The chemical problem at this site on a Streptomycetaceae polyketide cyclase was to recognize a largely greasy surface in one definite way. A leucine-rich helix and the loop before it lay beside proline-containing loops, with lysine side chains and backbone groups supplying polarity. Nonpolar surfaces gain from being shielded from water, but they offer few directional interactions to fix a partner in place.

Target sequence: MVRYVEQVEISASPEAVWAVLTDVQGWRKWTASVELIRILPPAGGSAPSEPTRSFGVDSEAWVKQPKLPGARWRVTVFEPVSSFTWQSQVPGVRSVAAHLLYPHPRGAADPQGTQVTFELRQNGLLAPLAGLLLGRLARRYLAMEAAGLKAYCEAVAPSH

Starting binder, a 64-residue minibinder with three helices: MKPFADMTLEELVDEAREALERLLDEDDPDGEAAFFAFMEAFADYVRERGSPELDAFIERLRAA

In silico complex, binder last:
Amino acid sequence: MVRYVEQVEISASPEAVWAVLTDVQGWRKWTASVELIRILPPAGGSAPSEPTRSFGVDSEAWVKQPKLPGARWRVTVFEPVSSFTWQSQVPGVRSVAAHLLYPHPRGAADPQGTQVTFELRQNGLLAPLAGLLLGRLARRYLAMEAAGLKAYCEAVAPSH
Amino acid sequence: MKPFADMTLEELVDEAREALERLLDEDDPDGEAAFFAFMEAFADYVRERGSPELDAFIERLRAA
Repeated sequence: MVRYVEQVEISASPEAVWAVLTDVQGWRKWTASVELIRILPPAGGSAPSEPTRSFGVDSEAWVKQPKLPGARWRVTVFEPVSSFTWQSQVPGVRSVAAHLLYPHPRGAADPQGTQVTFELRQNGLLAPLAGLLLGRLARRYLAMEAAGLKAYCEAVAPSH
Repeated sequence: MKPFADMTLEELVDEAREALERLLDEDDPDGEAAFFAFMEAFADYVRERGSPELDAFIERLRAA
């Protein structure tokens, strides 16, 4: 298993951060690590009974990042204002990306703010090779996502 | 490029390094496609040969 973690303190409420984070088609506005995210229609292709714009467990999205092929990600955990996790499979590598929100610790400079943890875990036959060849890129993209989320939330929805 | 089964371990390491260099070269418009074609072909190759072959490859690549 290969694992990457980035953590950021954001001066915005958990609800405001969550709204930005779960608007996944908007990620390209605040991180250059994403070229495009498009939420996909429900699996099965049957006549839609509801719009697919609701993002939650079993939602799927196409994600294209610079230098990486586009990939399909499926939401496996969705806990409002707390966390969401999605996963993707490419040949030899299964990736699981978790996004965790916590209120700032007691005594923090902005007690109404939010701590966000970005975690990427990669498993599979080729995960060690992917880690060796692409690990620096993966860490850079995770750092860009954390920093971009912070900057955007603090600009559009500051905690004060 | 000849089949991976016909390559020595050193030749495979050289192919991986070249593919990575192409991926990272901002002036190579085909580098992304070339790198992930290598990764896909290598996944198929390892599936046939097993984990000890992959471990030897990673060890040689890390050392080089």

All structures and effects described here came from computation, not from experiment. Each mutant was built on the working design, meaning the best one up to that point, and compared with it. The starting binder served as the working design at the outset.

The first mutant was E32Y/L54A. Binder E32, in helix 2, formed a salt bridge with target K64 and rested against K67, while binder L54, in helix 3, lay on target L125 and L126. Carrying both swaps, the binder was predicted to be weaker than the working design. It could not be placed reliably on the target. Losing either a charge pair or nonpolar bulk might have been responsible.

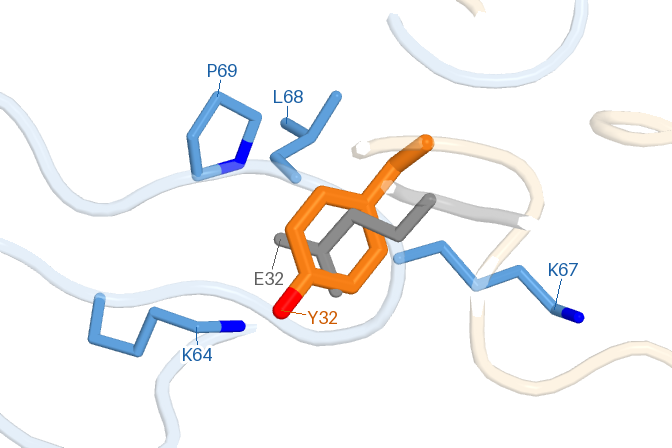
E32Y near target K64, K67, L68 and P69, with the old side chain in gray, the new one in orange and target residues in blue. Dashes in these pictures mark polar contacts in a single prediction; the discussion ignores those that don't recur across predictions.

F36R/M39P/A43I changed one face of helix 2. Binder F36 covered target L68, P69 and L134, M39 touched target L129, and A43 touched target L126. The swaps weakened the predicted affinity, and no dependable binding mode emerged. Proline lacks the amide hydrogen that a helix needs, and arginine brought charge to a nonpolar patch, so there was more than one plausible cause.

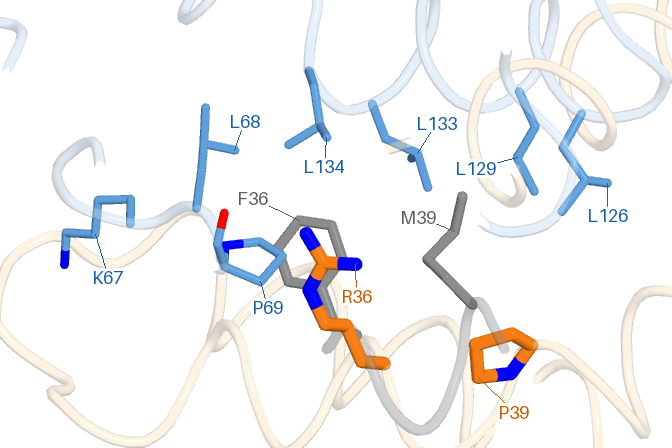
F36R and M39P, laid onto the earlier design's pose, near target L68, P69, L129 and L134.

F42G/V46L lay further along helix 2, where binder F42 met target L126 and L129, and V46 met target L125. Relative to the working design, modelled binding deteriorated, and the binder's position became uncertain. Glycine may have loosened the helix, although its effect could not be separated from that of the leucine.

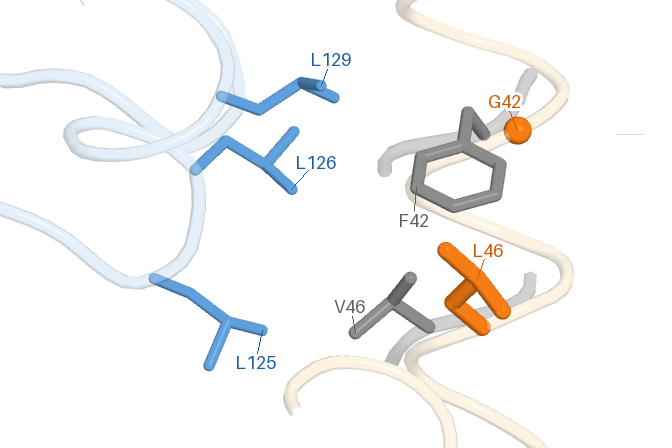
F42G and V46L beside target L125, L126 and L129.

In L23D/D25L, binder L23 of helix 1 had leaned on target K67 and hydrogen-bonded to it through the backbone, while D25, in the following loop, only grazed that lysine. This variant was a weaker predicted binder than the working design and had no trustworthy placement. Aspartate might have paired with the lysine, but any such benefit seemed to be outweighed, perhaps by the loss of leucine's nonpolar surface.

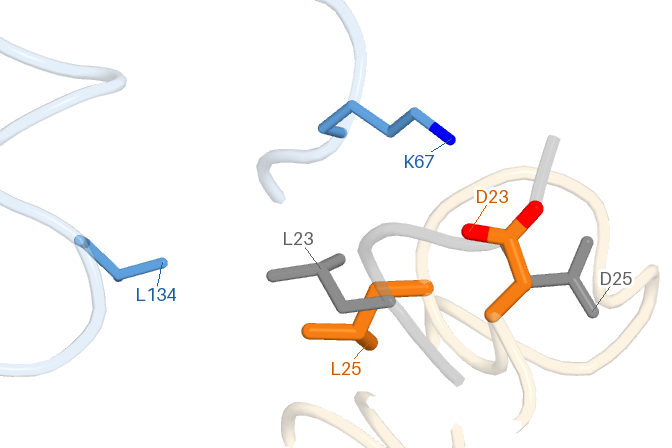
L23D and D25L, laid onto the earlier design's pose, with target K67 and L134.

E32Y was then made alone, replacing the binder glutamate that paired with target K64 and touched K67. With this swap the binder was again computed to be weaker, and its docking was unresolved. Tyrosine at 32 was therefore enough to do harm, probably because a large neutral ring could not replace the carboxylate. The effect of L54A remained unknown.

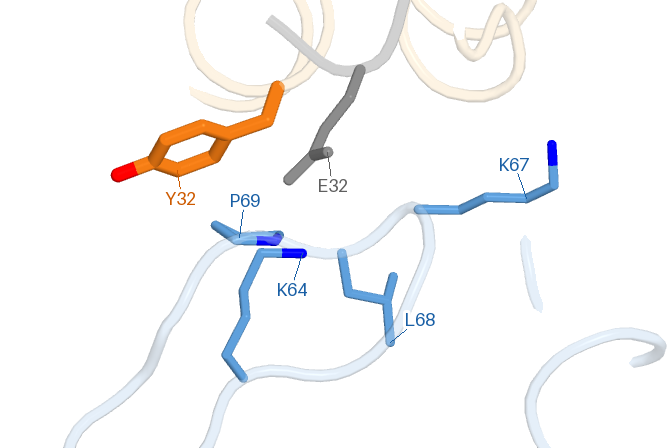
E32Y with target K64, K67, L68 and P69.

V46I added one carbon to the binder side chain that met target L125. The swap improved predicted affinity for the target. I46 touched the same leucine, so no new partner explained the gain. Isoleucine may simply have covered L125 more fully while keeping valine's branching near the backbone. V46I was carried into the working design.

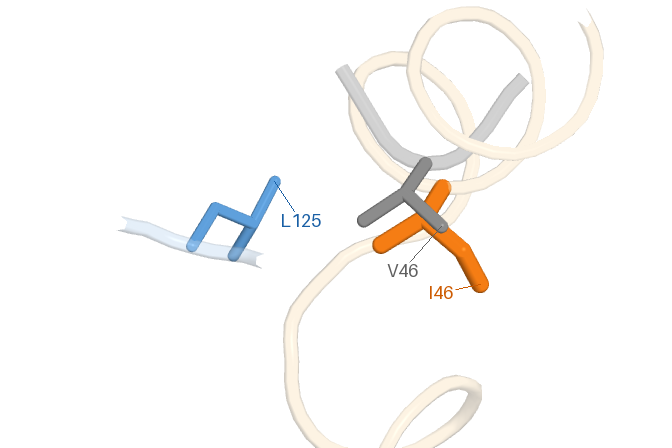
V46I next to target L125.

L24R/F36Y/F57L involved all three helices. Binder L24 only brushed target K67, F36 lay over target L68, P69 and L134, and F57 touched target L129. Compared with the working design, predicted binding improved, and all three swaps were kept.

Binder R24 lay along target K67 and hydrogen-bonded to its backbone. Y36 sat against target P69, V90 and P91 and hydrogen-bonded to the backbone of G70, whereas L57 had no lasting target contact. The interface also shifted: binder L23 left target K67 for L68 and P69, E32 reached target P69, and L20 lost target L133. Bonds to the loop backbone plausibly gave direction to a greasy interface, but no single swap could be credited.

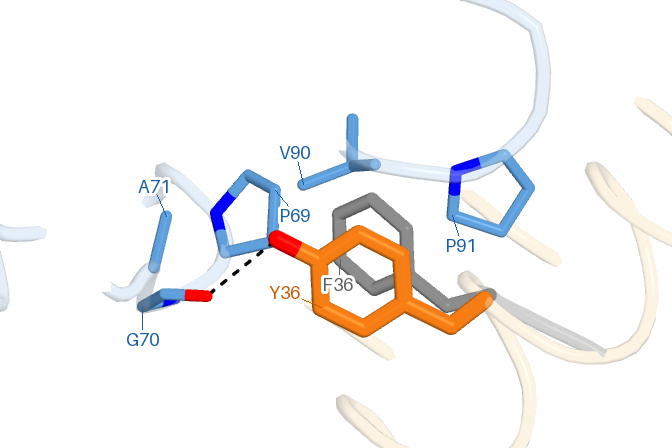
F36Y, with the old binder laid onto the new pose, among target P69, G70, V90 and P91.

E32F replaced a binder glutamate that now rested on target P69 and hydrogen-bonded to the backbone of G70. Set against the working design, the variant was a far weaker predicted binder, with no clear seat on the target. Phenylalanine could not supply a side-chain hydrogen bond. Together with E32Y, this suggested that the position suited a slim polar side chain better than a ring.

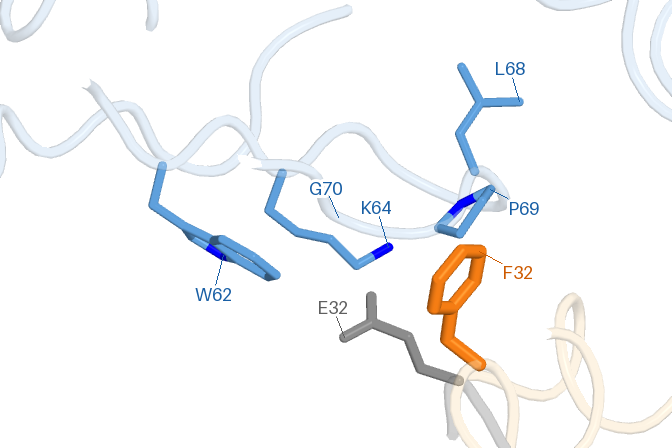
E32F, laid onto the earlier design's pose, near target W62, K64, P69 and G70.

F35S/I46T/L54F came next. Binder F35 touched target P69, I46 touched target L125, and L54 was by now only marginally in contact with target L125 and L126. Carrying these swaps, the binder was expected to be much weaker, and no reliable complex was obtained. Serine and threonine put hydroxyls where nonpolar groups had been, and phenylalanine may have crowded the bundle. Their shares of the loss were unknown.

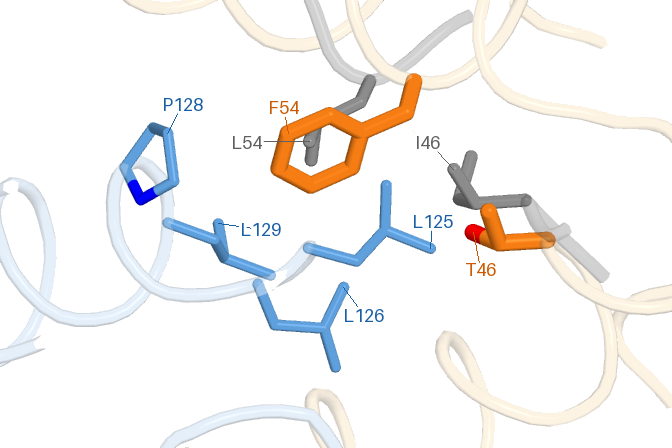
L54F and I46T near target L125, L126, P128 and L129.

M39R altered the binder methionine that spanned target P91 and L126. This single swap sharply weakened the predicted affinity and left the binding geometry in doubt. Methionine is flexible and nonpolar, which suited a spot between proline and leucine. Arginine would probably have had to shed water there without finding a countercharge.

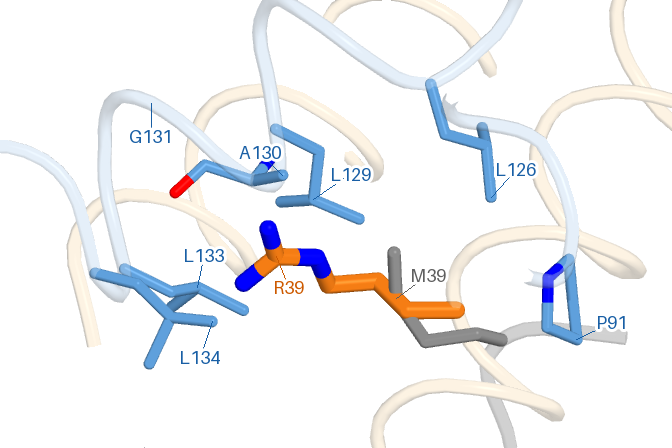
M39R, laid onto the earlier design's pose, with target P91, L126 and L129.

L23K/Y36F/I58T reached across the interface. Binder L23 lay on target L68 and P69. Y36 touched target P69, V90 and P91 and bonded to the G70 backbone, and I58 sat among target P128, L129 and L132. Relative to the working design, computed binding deteriorated greatly, with no credible placement. The mutant removed the tyrosine hydroxyl and made two nonpolar contact residues polar, so it did not measure the worth of the hydroxyl alone.

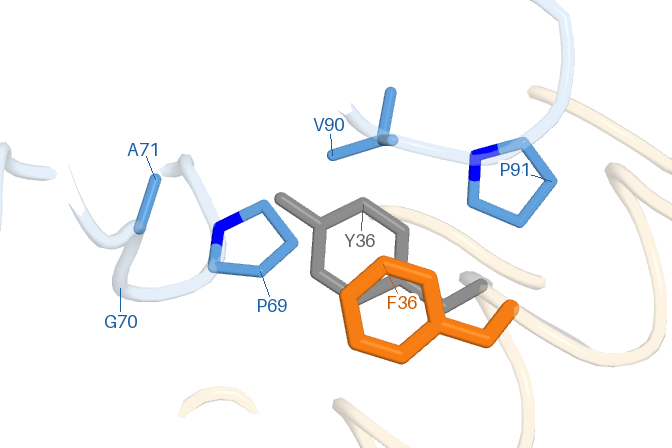
Y36F beside target P69, G70, V90 and P91.

In M39E/R47Q/L61F, the original binder residues were M39 against target P91 and L126, R47 against target L125, and L61 against target L132. The variant was modelled as a far weaker binder than the working design and could not be positioned with confidence. Given M39R, a charge of either sign at 39 looked unfavorable, although the other two swaps could also have contributed.

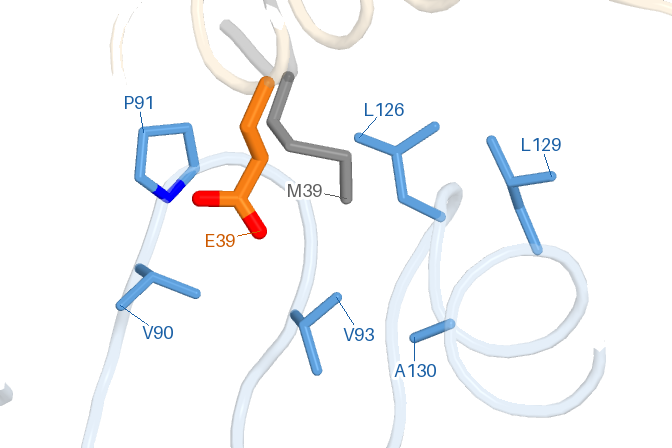
M39E near target V90, P91, L126 and L129.

R24F/R62V replaced two binder arginines. R24 lay along target K67 and bonded to its backbone, and R62, in helix 3, touched target L132. With both swaps the binder was predicted to be much weaker, and its orientation was unsettled. Phenylalanine could not donate the hydrogen bond, and valine may have been too short to reach L132.

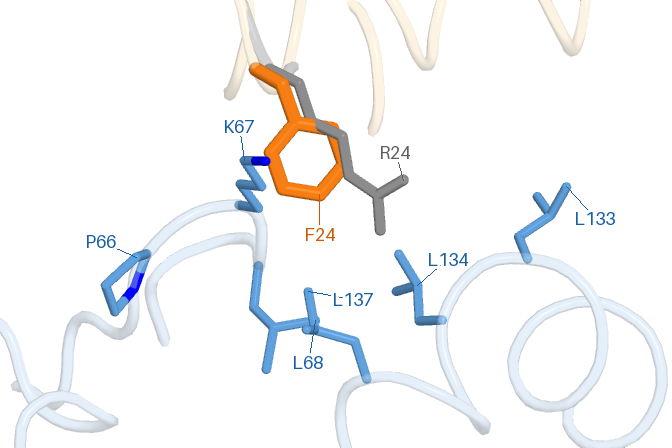
R24F, laid onto the earlier design's pose, with target P66, K67 and L68.

R24L/G31A returned position 24 to leucine, in place of the arginine bonded to target K67, and added a methyl at binder G31, which had no regular target partner. The pair greatly weakened the modelled affinity, and no firm binding mode was found. Both mutants lacking this arginine thus fared badly, consistent with its hydrogen bond mattering, but each carried a second swap.

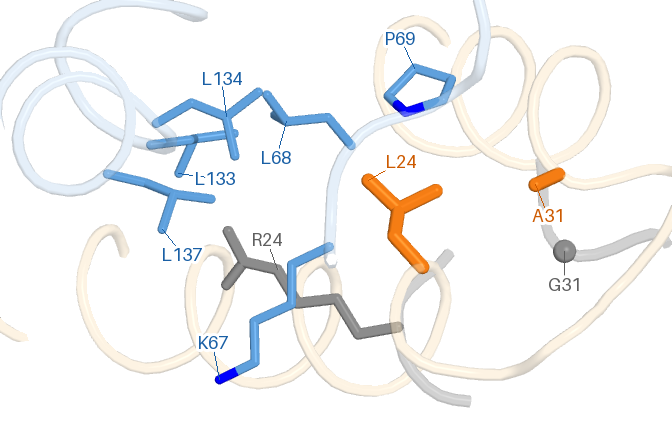
R24L and G31A near target K67, L68 and P69.

L23Y/I46L/L61E changed binder L23 on target L68 and P69, I46 on target L125, and L61 on target L132. Against the working design, predicted binding deteriorated severely, and the complex was too uncertain to read contacts from. Glutamate facing a leucine was one likely cost. The bulk of tyrosine and the altered branching at 46 were other possibilities.

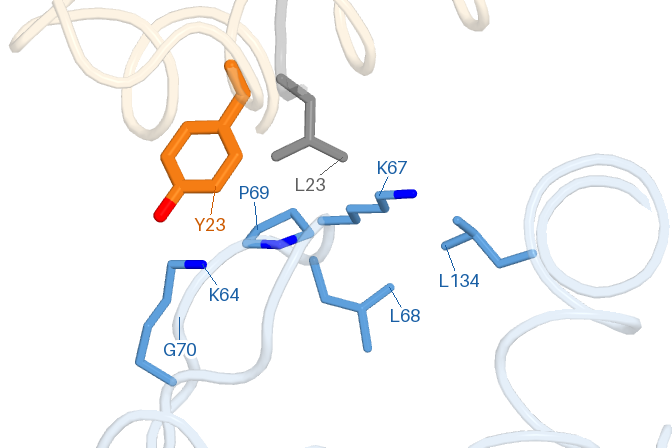
L23Y beside target K67, L68, P69 and G70.

E32Y/Y36E/M39L rebuilt the start of the helix 2 face. Binder E32 and Y36 both touched target P69 and bonded to the G70 backbone, Y36 also met target V90 and P91, and M39 met target P91 and L126. The variant was a far weaker predicted binder than the working design, without a convincing fit. Glutamate and tyrosine seemed not to be interchangeable, perhaps because the proline-rich surface at 36 needed a ring. The milder M39L could not be judged separately.

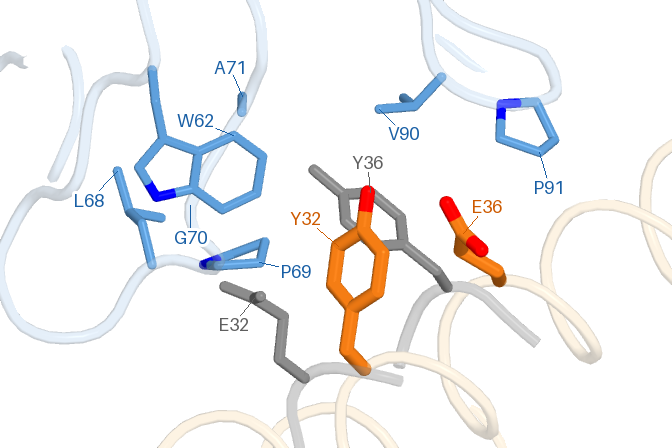
E32Y and Y36E with target P69, G70, V90 and P91.

D30E/F42A lengthened binder D30, which had no persistent target contact, and trimmed F42, which lay on target L126 and L129. Carrying these swaps, the binder was predicted to be far stronger, and it became the working design.

Binder E30 still stayed clear of the target and A42 only skimmed target L126, but A16 of helix 1 now touched target L129. Removing the ring may have let that leucine settle closer to helix 1. Alanine and glutamate also favor helices, unlike the glycine in F42G/V46L, which was made on an earlier design. Neither swap was tested alone, so the credit stayed shared.

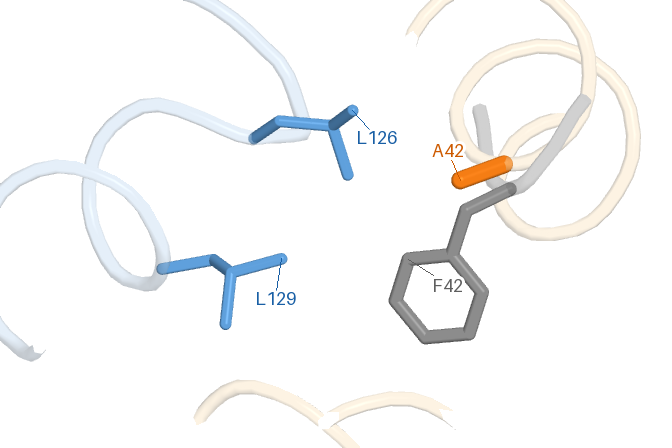
F42A next to target L126 and L129.

R17I changed a binder residue in helix 1 that rested on target L133. The swap weakened predicted affinity relative to the working design. I17 kept that contact, but binder A16 lost target L129, L23 lost target L68, and R24 lost its hydrogen bond to target K67. Binder M39 gained target L129, and D27 formed a salt bridge with target K64 while approaching the like charge of target E35. The shorter, branched side chain may have shifted helix 1, at a cost that the new contacts did not repay.

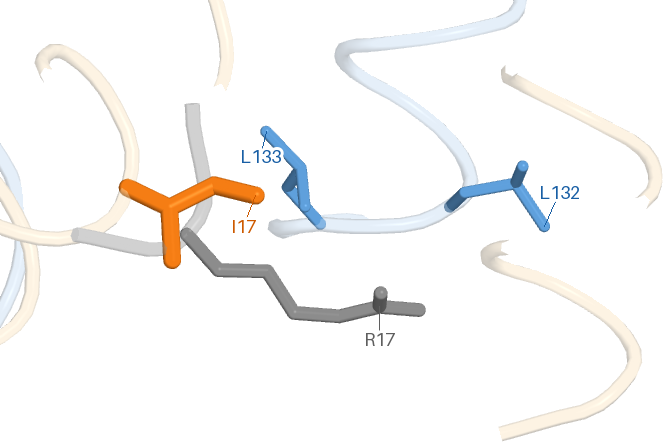
R17I with target L132 and L133.

E26G removed a side chain from the binder's first loop, where E26 had no consistent target contact. Relative to the working design, computed binding deteriorated. The G26 backbone hydrogen-bonded to target E35 and binder R62 touched target L132, but binder D25 came close to the negative charge of target E35. Binder R24 lost both its bond to and its contact with target K67, and A16 lost target L129. A more flexible loop may have allowed this less favorable arrangement.

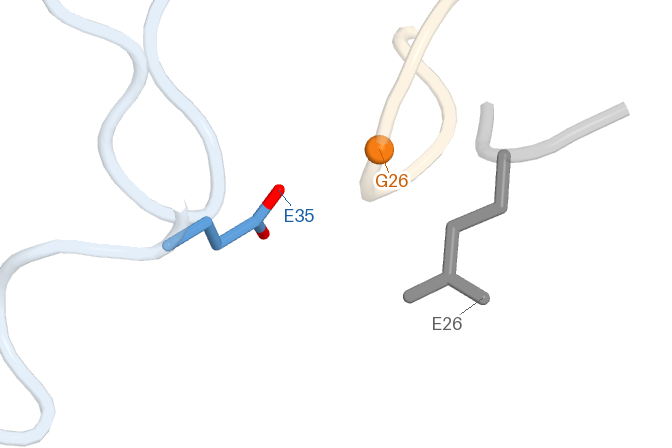
E26G, with the old binder laid onto the new pose, near target E35.

The best design overall was the one reached with D30E/F42A, and it carried L24R/D30E/F36Y/F42A/V46I/F57L. It was predicted to bind far better than the starting binder, and its interface was modelled with confidence.

Final sequence: MKPFADMTLEELVDEAREALERLRDEDDPEGEAAFYAFMEAAADYIRERGSPELDALIERLRAA

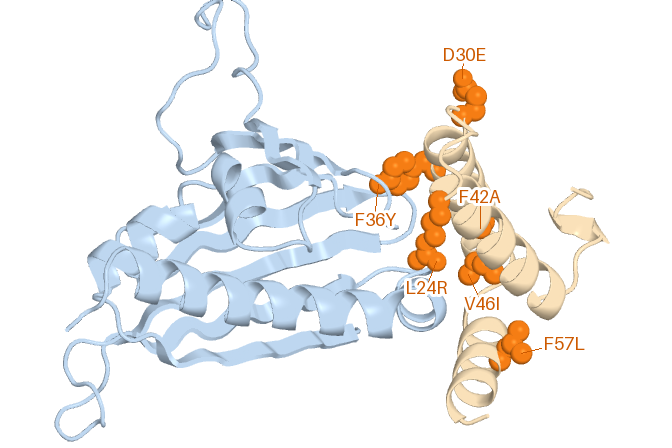
The final complex, with the target in pale blue, the binder in pale orange and side chains that differ from the start as orange spheres.

The predictions favored polar anchors on the target's K67 to G70 loop, set within broad nonpolar cover. Binder position 24 suited a long hydrogen-bond donor, with arginine reaching the K67 backbone. Glutamate at 32 and tyrosine at 36 both bonded to the G70 backbone, and the tyrosine ring also covered target P69, V90 and P91. Nonpolar L23 and F35 on the binder completed the cover of P69.

On the leucine-rich side, the predictions favored uncharged binder residues: V13 and A16 at target L129, L20 at L134, M39 and A43 at L126, I58 at P128, L129 and L132, and L61 at L132. The long side chains of binder R17, E40 and R47 also rested on target L133, P91 and L125, respectively. The best design had a small, helix-forming alanine at 42. Isoleucine was preferred to valine at 46, although it was no longer among the final contacts.

The clearest things to avoid, each tested alone, were an aromatic ring at binder position 32, arginine at 39, isoleucine at 17 and glycine at 26. Combined swaps argued more tentatively against losing R24, placing proline or glycine in the contact face of helix 2, making nonpolar contact residues polar, and bringing binder carboxylates near target E35, the last a feature seen as a side effect of two of those single swaps.